The binder covered a largely helical surface of the phosphocarrier protein HPr from a Bacillota bacterium, where a patch of leucine, methionine and phenylalanine side chains was bordered by charged residues.

Target sequence: MRMKEFTMRITNETGLHARPAARVVILATKFKSQIYALKDGEKADLKSLLALLSLGICQNDQITIRAEGKDENRAVKLITMLLNELNQQ

Starting nanobody (VHH): DVQLQESGGGLVQAGGSLRLSCAASGSIVSMIIVGWWRQAPGKEREFVARILLAELIKLADSVKGRFTISIDSAENTLALQMNRLKPEDTAVYYCFAADLGDYWGQGTQVTVSS

The two are predicted to dock like this:
Amino acid sequence: MRMKEFTMRITNETGLHARPAARVVILATKFKSQIYALKDGEKADLKSLLALLSLGICQNDQITIRAEGKDENRAVKLITMLLNELNQQ
Amino acid sequence: DVQLQESGGGLVQAGGSLRLSCAASGSIVSMIIVGWWRQAPGKEREFVARILLAELIKLADSVKGRFTISIDSAENTLALQMNRLKPEDTAVYYCFAADLGDYWGQGTQVTVSS
């Protein structure tokens, strides 16, 4: 089964709070793949703002972005680019 | 497929200004990334500036304070305002856009004379 993952640390002072989380969800919905954020064994649908916020991603948390589908590589690439940009705010 | 066409390149003396424009066949504001890359003779293509999700701007360190990137949504164009140009800015400048695919323009030559 094909899937693509990337693991990174969230370094933004306030973590993935509502505004940066909303931007991640907006980007994720542009892809056909199923996309998840994984933290400490918990999984959240990256196309659901409530699911992502419920994961409680804070500064210095390590998360994995997982995508499964025909555009999985592009999804992971662009979502990690956004997360890296958000880390610098 | 989105088609991109650059304009505004030319010859300018050091210290001068140029404004590049990129017309697109698809909606620029709906692209995930829009931006500018450049390639000098004998060098690899390098990042200049981009806008992510029509909102988040990033500029290469070598052009910060001198270049400004913007979208004109009414004209559906991407612009690069280049001020205080240096000979090292001499390159072919390429418009770039990405959504589910990557799209490149044909490039426009910028030549900065000393």
């Amino acid at each position: 089964m094909r899937m693509k993952e990337f693991t990174m640390r969230i370094t933004n002072e306030t973590g993935l709070h509502a505004r940066p989380a909303a931007r991640v969800v907006i980007l994720a919905t542009k892809f056909k793949s199923q996309i998840y954020a994984l933290k400490d064994g918990e999984k959240a649908d990256l196309k659901s703002l409530l699911a992502l916020l419920s994961l409680g991603i804070c500064q210095n948390d390590q998360i994995t972005i997982r995508a499964e589908g025909k555009d999985e590589n592009r999804a992971v690439k662009l979502i990690t680019m956004l997360l890296n940009e958000l880390n610098q705010q | 497929d989105v088609q991109l066409q650059e304009s505004g390149g030319g010859l300018v003396q050091a210290g001068g200004s140029l404004r590049l424009s990129c017309a697109a066949s698809g909606s620029i504001v709906s692209m995930i990334i829009v931006g500018w890359w450049r390639q000098a003779p004998g060098k690899e293509r390098e990042f200049v500036a981009r806008i992510l999700l029509a909102e988040l701007i990033k500029l290469a360190d070598s052009v910060k304070g001198r270049f400004t990137i913007s979208i004109d949504s009414a004209e559906n164009t991407l612009a690069l305002q280049m001020n205080r140009l240096k000979p090292e800015d001499t390159a072919v400048y390429y418009c770039f856009a990405a959504d589910l695919g990557d799209y490149w323009g044909q490039g426009t030559q910028v030549t900065v004379s000393s």

Residues are numbered sequentially along each chain, without an antibody scheme. In the starting complex, the binder's I32 and I33 in CDR1 and L52 and L53 in CDR2 lay on the nonpolar patch. Salt bridges joined binder R50 to target E85, binder E55 to target R19 and R23, and binder D102 in CDR3 to target R74.

Every structure and effect described here came from computational prediction of the interface, not from measurement. Each variant carried one swap and was compared with the incumbent, the best design up to that point.

## Variant 1: A98Q

Glutamine replaced the binder's A98, a CDR3 residue that only grazed target R74. Predicted affinity decreased. The complex could not be modelled reliably, so no contacts were available to explain the loss.

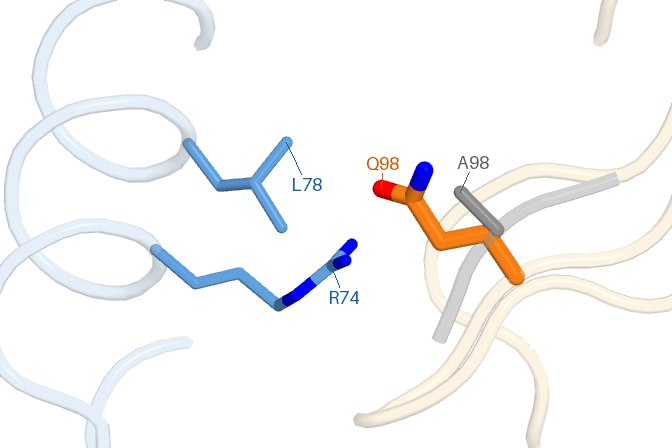
A98Q is shown with the old side chain in gray, the new one in orange, and target R74 and L78 in blue. Here and below, any dashes link polar atoms that lie close in one sampled model; the text counts only contacts that most of the models share.

## Variant 2: R50I

In CDR2, R50 formed a salt bridge with target E85 and was exchanged for isoleucine. The predicted loss was large, and no dependable binding geometry emerged. Removal of the charge pair was a plausible cause.

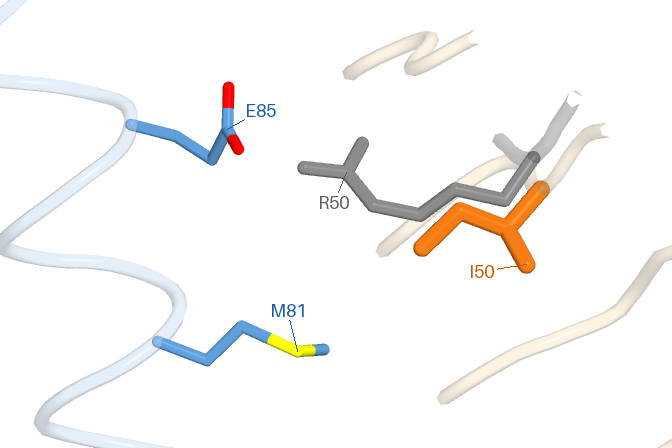
R50I is shown with target M81 and E85.

## Variant 3: A98I

The binder's A98, with its marginal approach to target R74, was changed to isoleucine. Predicted affinity increased, and this variant became the incumbent. I98 rested against target L78, suggesting that a larger nonpolar side chain could reach a part of the patch that alanine could not.

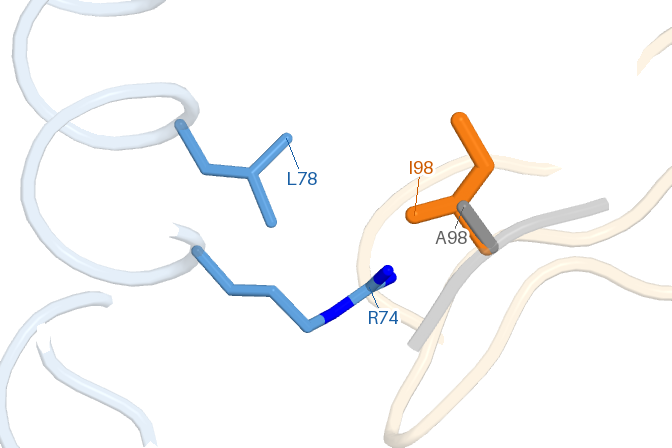
A98I appears beside target R74 and L78.

## Variant 4: R50N

Asparagine took the place of binder R50, the partner of target E85. The predicted effect was negative. N50 made no persistent contact with the target, and binder L56 lost its packing against E85. Binder K58 formed a salt bridge with that glutamate instead, but apparently could not make up for the arginine.

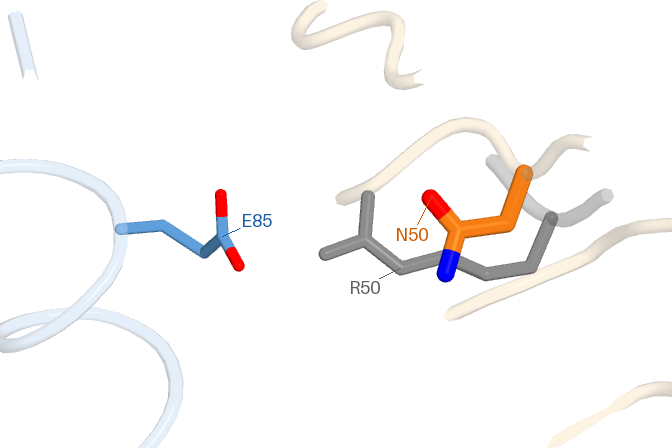
R50N is drawn with target E85.

## Variant 5: I32A

The binder's I32, which nestled against target L27, K30, F31 and L78, was shortened to alanine. The variant was expected to be a much weaker binder. Its placement on the target was uncertain, but a methyl group probably could not span the surface that isoleucine had covered.

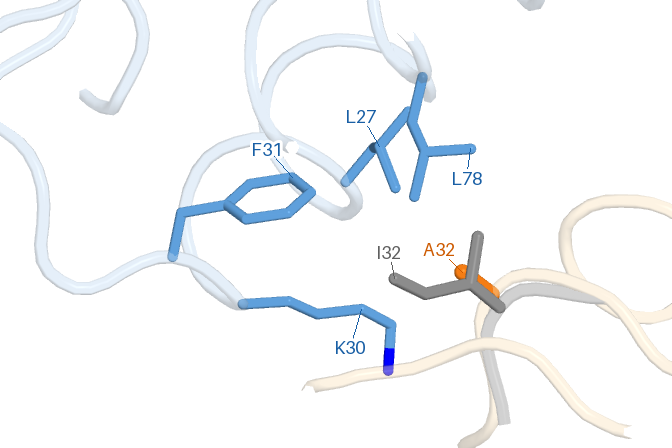
I32A is shown among target L27, K30, F31 and L78.

## Variant 6: L53F

Phenylalanine was substituted for L53, a CDR2 residue lying against target L27 and L82. The swap was predicted to be severely damaging. F53 kept both neighbors and added target R23, while binder D99 gained a salt bridge to target K30. Binder I32, however, lost contact with target F31, so the ring may have disturbed nearby packing.

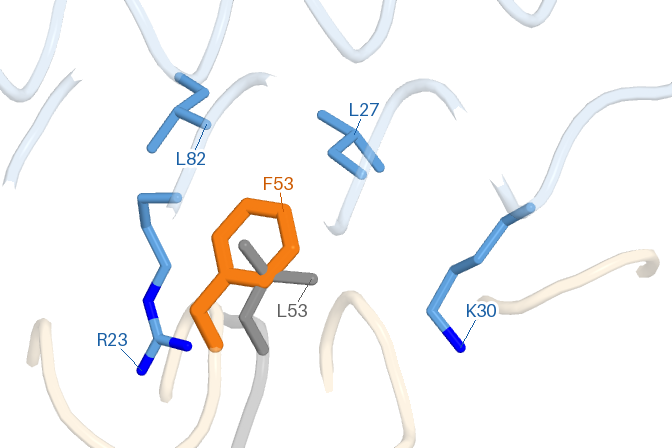
L53F appears with target R23, L27, K30 and L82.

## Variant 7: D102G

The CDR3 residue D102, salt-bridged to target R74, became glycine. Predicted affinity decreased sharply, and the model gave no trustworthy arrangement of the complex. Glycine removed the negative charge and could also have loosened the loop; this swap did not separate the two effects.

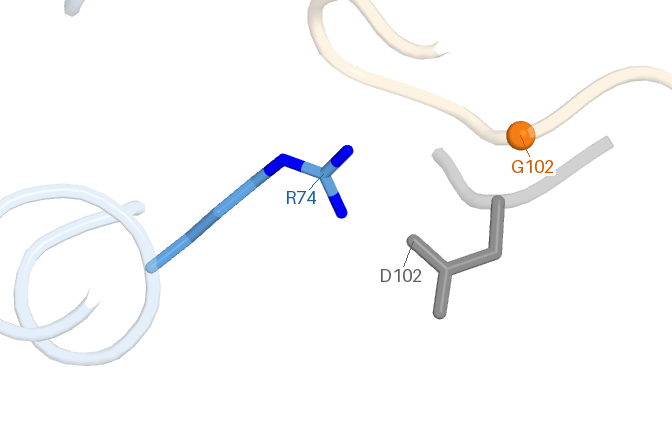
D102G is drawn with target R74.

## Variant 8: L52F

The binder's L52, which touched target L82, was enlarged to phenylalanine. The result was a predicted gain, and the swap was carried forward with A98I. F52 contacted target L27 and M81 as well as L82, and this wider nonpolar coverage probably helped in this background.

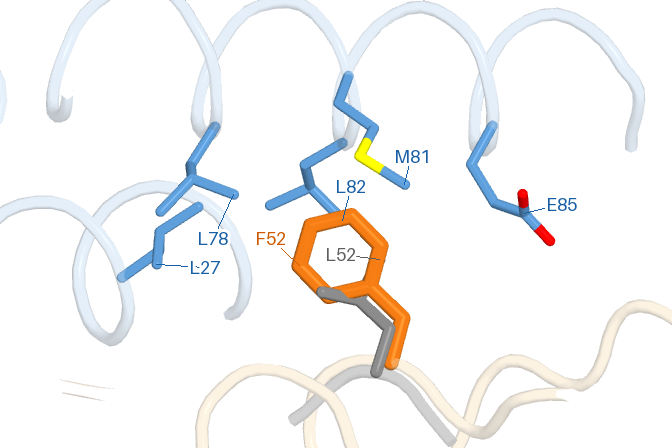
L52F is shown with target L27, L78, M81, L82 and E85.

## Variant 9: G101D

Aspartate replaced binder G101, whose backbone was hydrogen-bonded to target R74. Predicted affinity was essentially unchanged, and the incumbent stayed. D101 kept the backbone bond but formed no salt bridge, which may explain why an extra negative charge near the arginine brought no benefit.

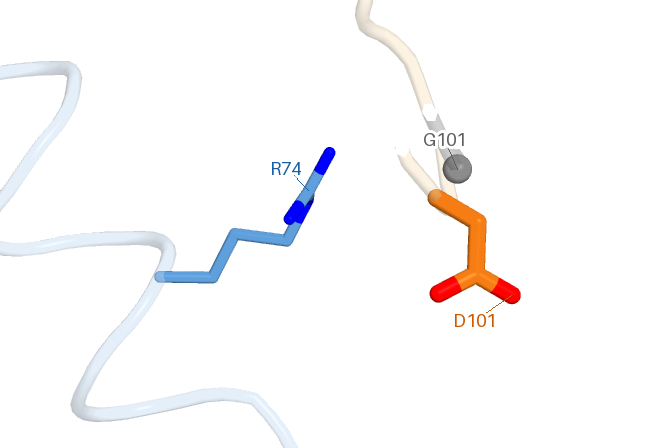
G101D appears beside target R74.

## Variant 10: L56Y

In CDR2, L56 leaned on target E85 and was changed to tyrosine. This was predicted to be advantageous, and the variant became the incumbent. Y56 packed against target L82, E85 and L86, while binder L53 gained a backbone hydrogen bond to target R23. The longer aromatic side chain seemed to extend the interface along the target helix.

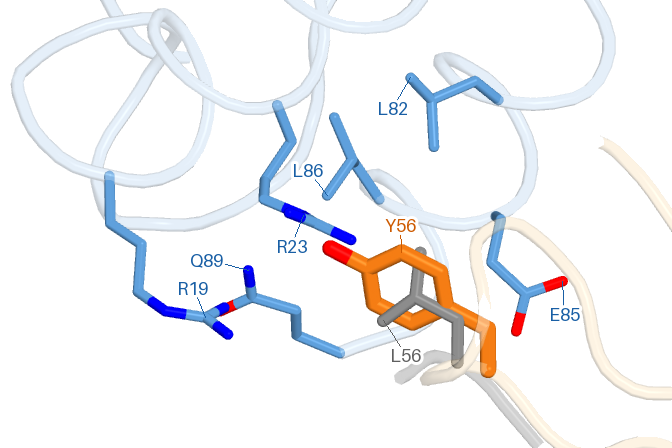
L56Y is drawn with target residues including R23, L82, E85 and L86.

## Variant 11: F52L

The binder's F52, in contact with target L27, M81 and L82, was returned to leucine. The predicted effect was neutral, so the incumbent retained F52. Leucine touched target L82 and E85. The ring's earlier advantage appeared to depend on context, perhaps because binder Y56 now helped to cover target L82.

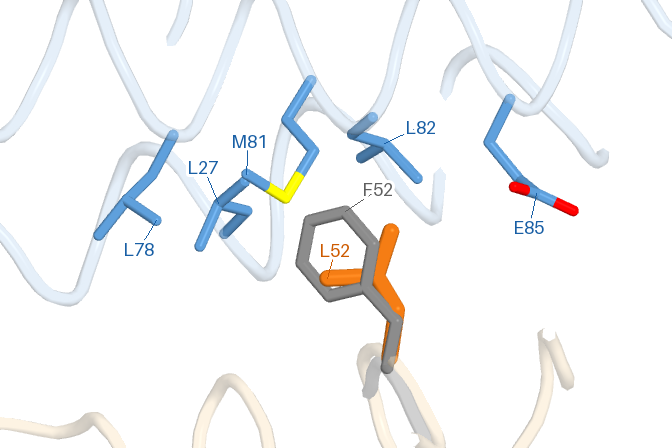
F52L is shown with target L27, L78, M81, L82 and E85.

## Variant 12: L100I

The CDR3 residue L100, which held target R74 through a backbone hydrogen bond, became isoleucine. The swap was predicted to be tolerated, without a gain, and was not kept. The bond persisted, consistent with a main-chain contact that depended little on side-chain branching.

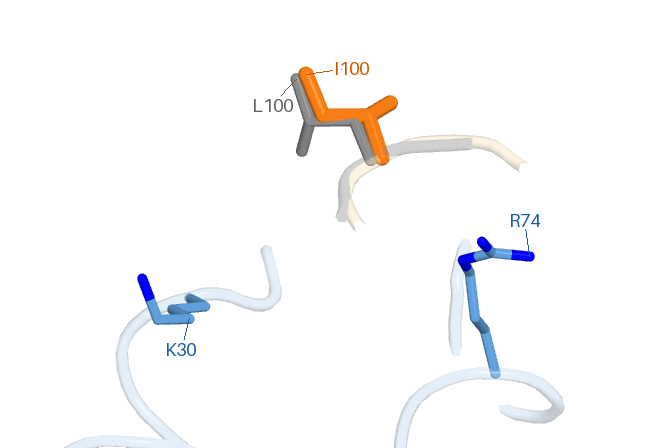
L100I appears with target K30 and R74.

## Variant 13: I98S

Serine replaced binder I98, which lay against target L78. Predicted affinity decreased. S98 hydrogen-bonded to target R74, but binder G101 lost its backbone bond to that arginine, and binder Y56 lost contact with target L86. The new polar contact seemed a poor exchange for these interactions and the packing on L78.

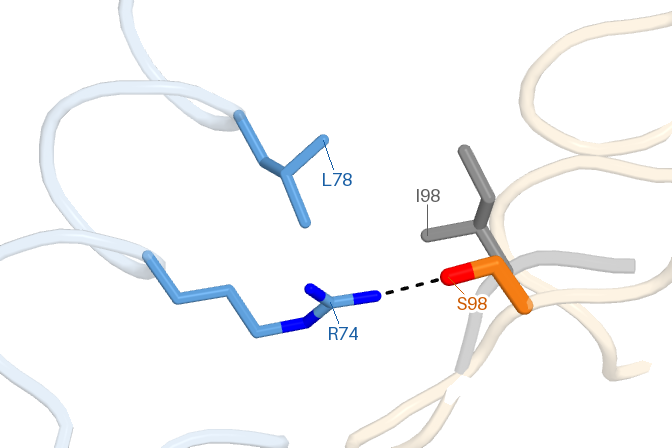
I98S is drawn beside target R74 and L78.

## Variant 14: S30T

In CDR1, S30 made a backbone hydrogen bond to target K30 and was exchanged for threonine. Predicted affinity held about level, and serine was retained. T30 made the same bond, and its extra methyl group apparently added nothing useful.

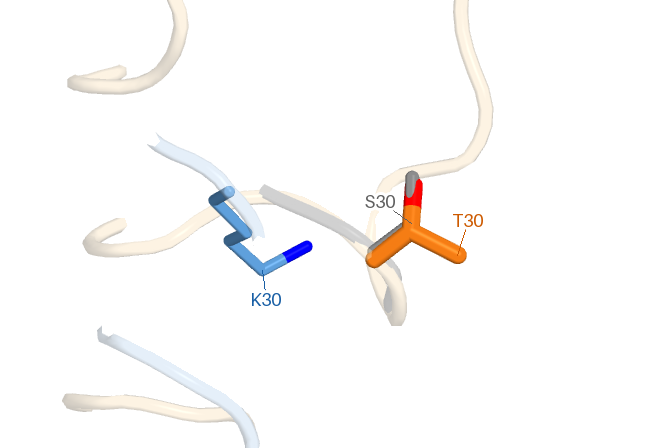
S30T is shown with target K30.

## Variant 15: I33A

The binder's I33, resting on target M81, was cut back to alanine. A large predicted loss followed. A33 had no lasting contact with the target, which suggested that covering the methionine mattered greatly, although isoleucine may also have supported the shape of CDR1.

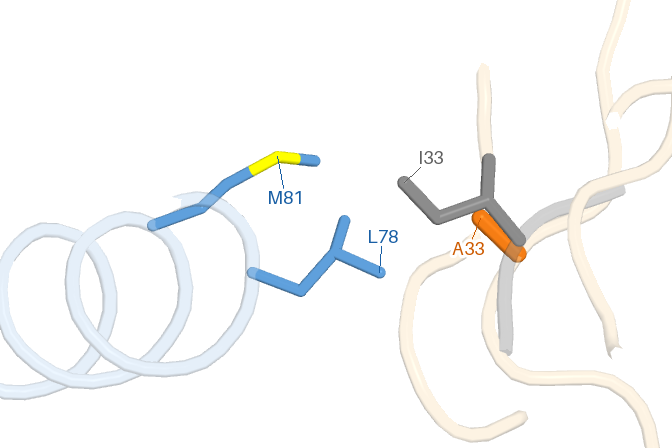
I33A appears with target L78 and M81.

## Variant 16: I98D

Aspartate was placed at binder position 98, where isoleucine touched target L78. The variant was expected to be a weaker binder. D98 formed a salt bridge with target R74, but binder D99 lost its backbone bond to that residue. Binder E55 also lost its bridge to target R19, and binder Y56 its contact with target L86. As with serine, engaging the arginine apparently did not repay the loss of nonpolar packing.

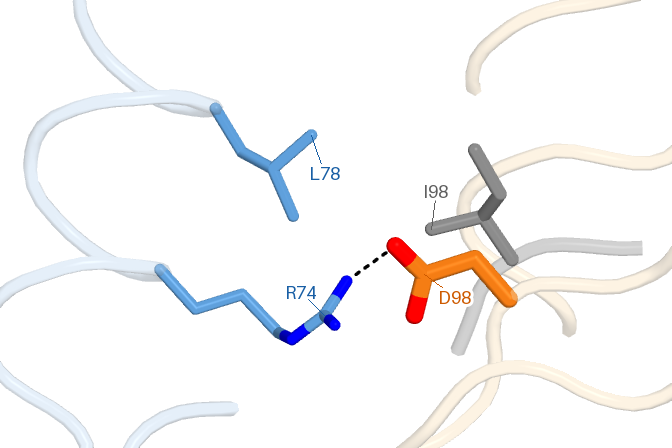
D98 of the I98D swap is drawn with target R74 and L78.

## Variant 17: L53F

Phenylalanine again replaced binder L53, now alongside F52 and Y56. The leucine had touched target L27 and L82 and made a backbone hydrogen bond to target R23. The predicted effect was negative. F53 kept these contacts and added packing against target R23 and I26. Elsewhere, binder Y56 and I98 parted from target L86 and L78, respectively, and binder L100 lost its backbone bond to target R74. In both backgrounds, the ring seemed to fit only at the expense of other contacts.

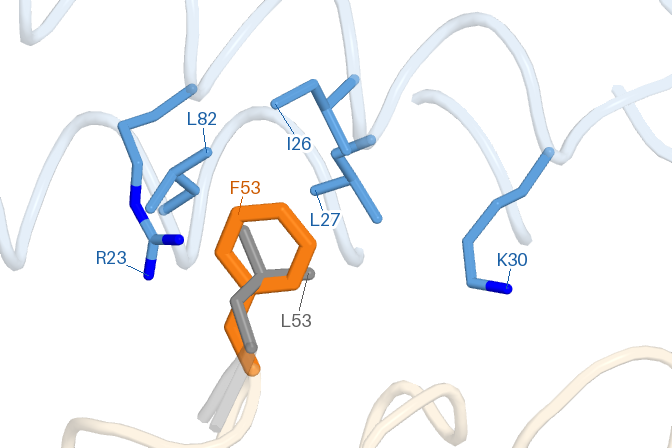
L53F is shown among target R23, I26, L27, K30 and L82.

## Variant 18: I32E

Glutamate replaced binder I32, the neighbor of target L27, K30, F31 and L78. Predicted affinity decreased steeply. E32 formed a salt bridge with target R74 but kept only L78 of the former partners. Binder F52 gained contact with target L78 as binder I98 lost it, while binder E55 and Y56 separated from target R19 and L86, respectively. A carboxylate was probably ill suited to this largely nonpolar site.

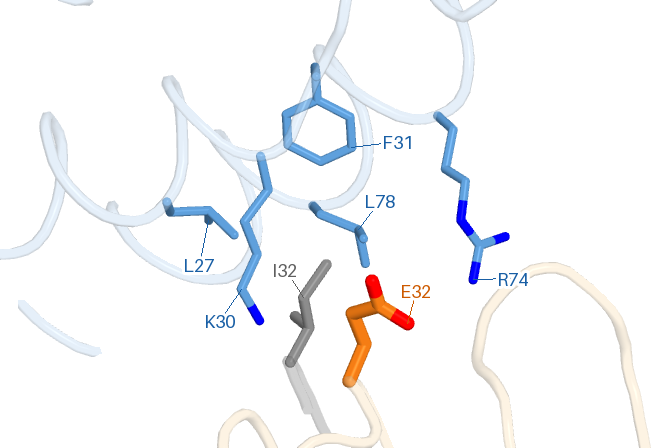
I32E appears with target L27, K30, F31, R74 and L78.

## The resulting design

The best design overall was variant 10, carrying L52F/L56Y/A98I. It was expected to be a much stronger binder than the starting nanobody, and its interface was modelled with confidence.

Final sequence: DVQLQESGGGLVQAGGSLRLSCAASGSIVSMIIVGWWRQAPGKEREFVARIFLAEYIKLADSVKGRFTISIDSAENTLALQMNRLKPEDTAVYYCFAIDLGDYWGQGTQVTVSS

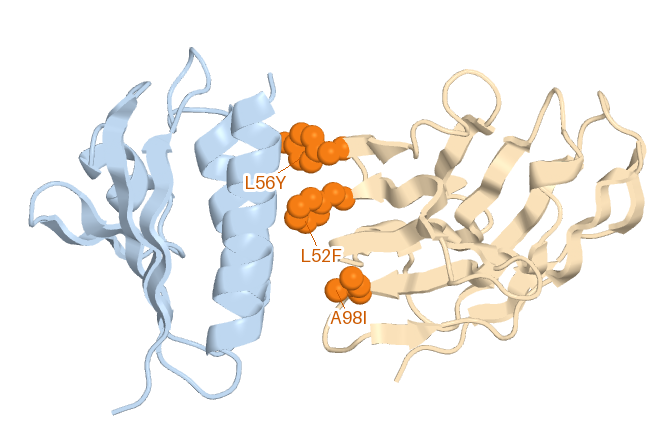
The whole complex is shown with the target in pale blue, the binder in pale orange, and the side chains of L52F/L56Y/A98I as orange spheres.

The predictions favored nonpolar coverage of target L27, F31, L78, M81 and L82. On the binder, that meant isoleucine at 32, 33 and 98, leucine at 53, and tyrosine at 56 to reach target L86. Once Y56 was present, either phenylalanine or leucine served at 52.

Around this patch, the predictions favored keeping the binder's positive R50 opposite target E85 and its negative D102 opposite target R74. Binder E55 paired with target R19 and R23 but was never varied. Binder positions 30, 100 and 101 made backbone hydrogen bonds, and each accepted the one alternative tried.

The changes to avoid, by these predictions, were shortening binder I32 or I33, removing the charge at 50 or 102, placing polar or acidic side chains at 98 or an acid at 32, and introducing phenylalanine at 53. On this surface, a new hydrogen bond or salt bridge was not predicted to make up for lost nonpolar packing.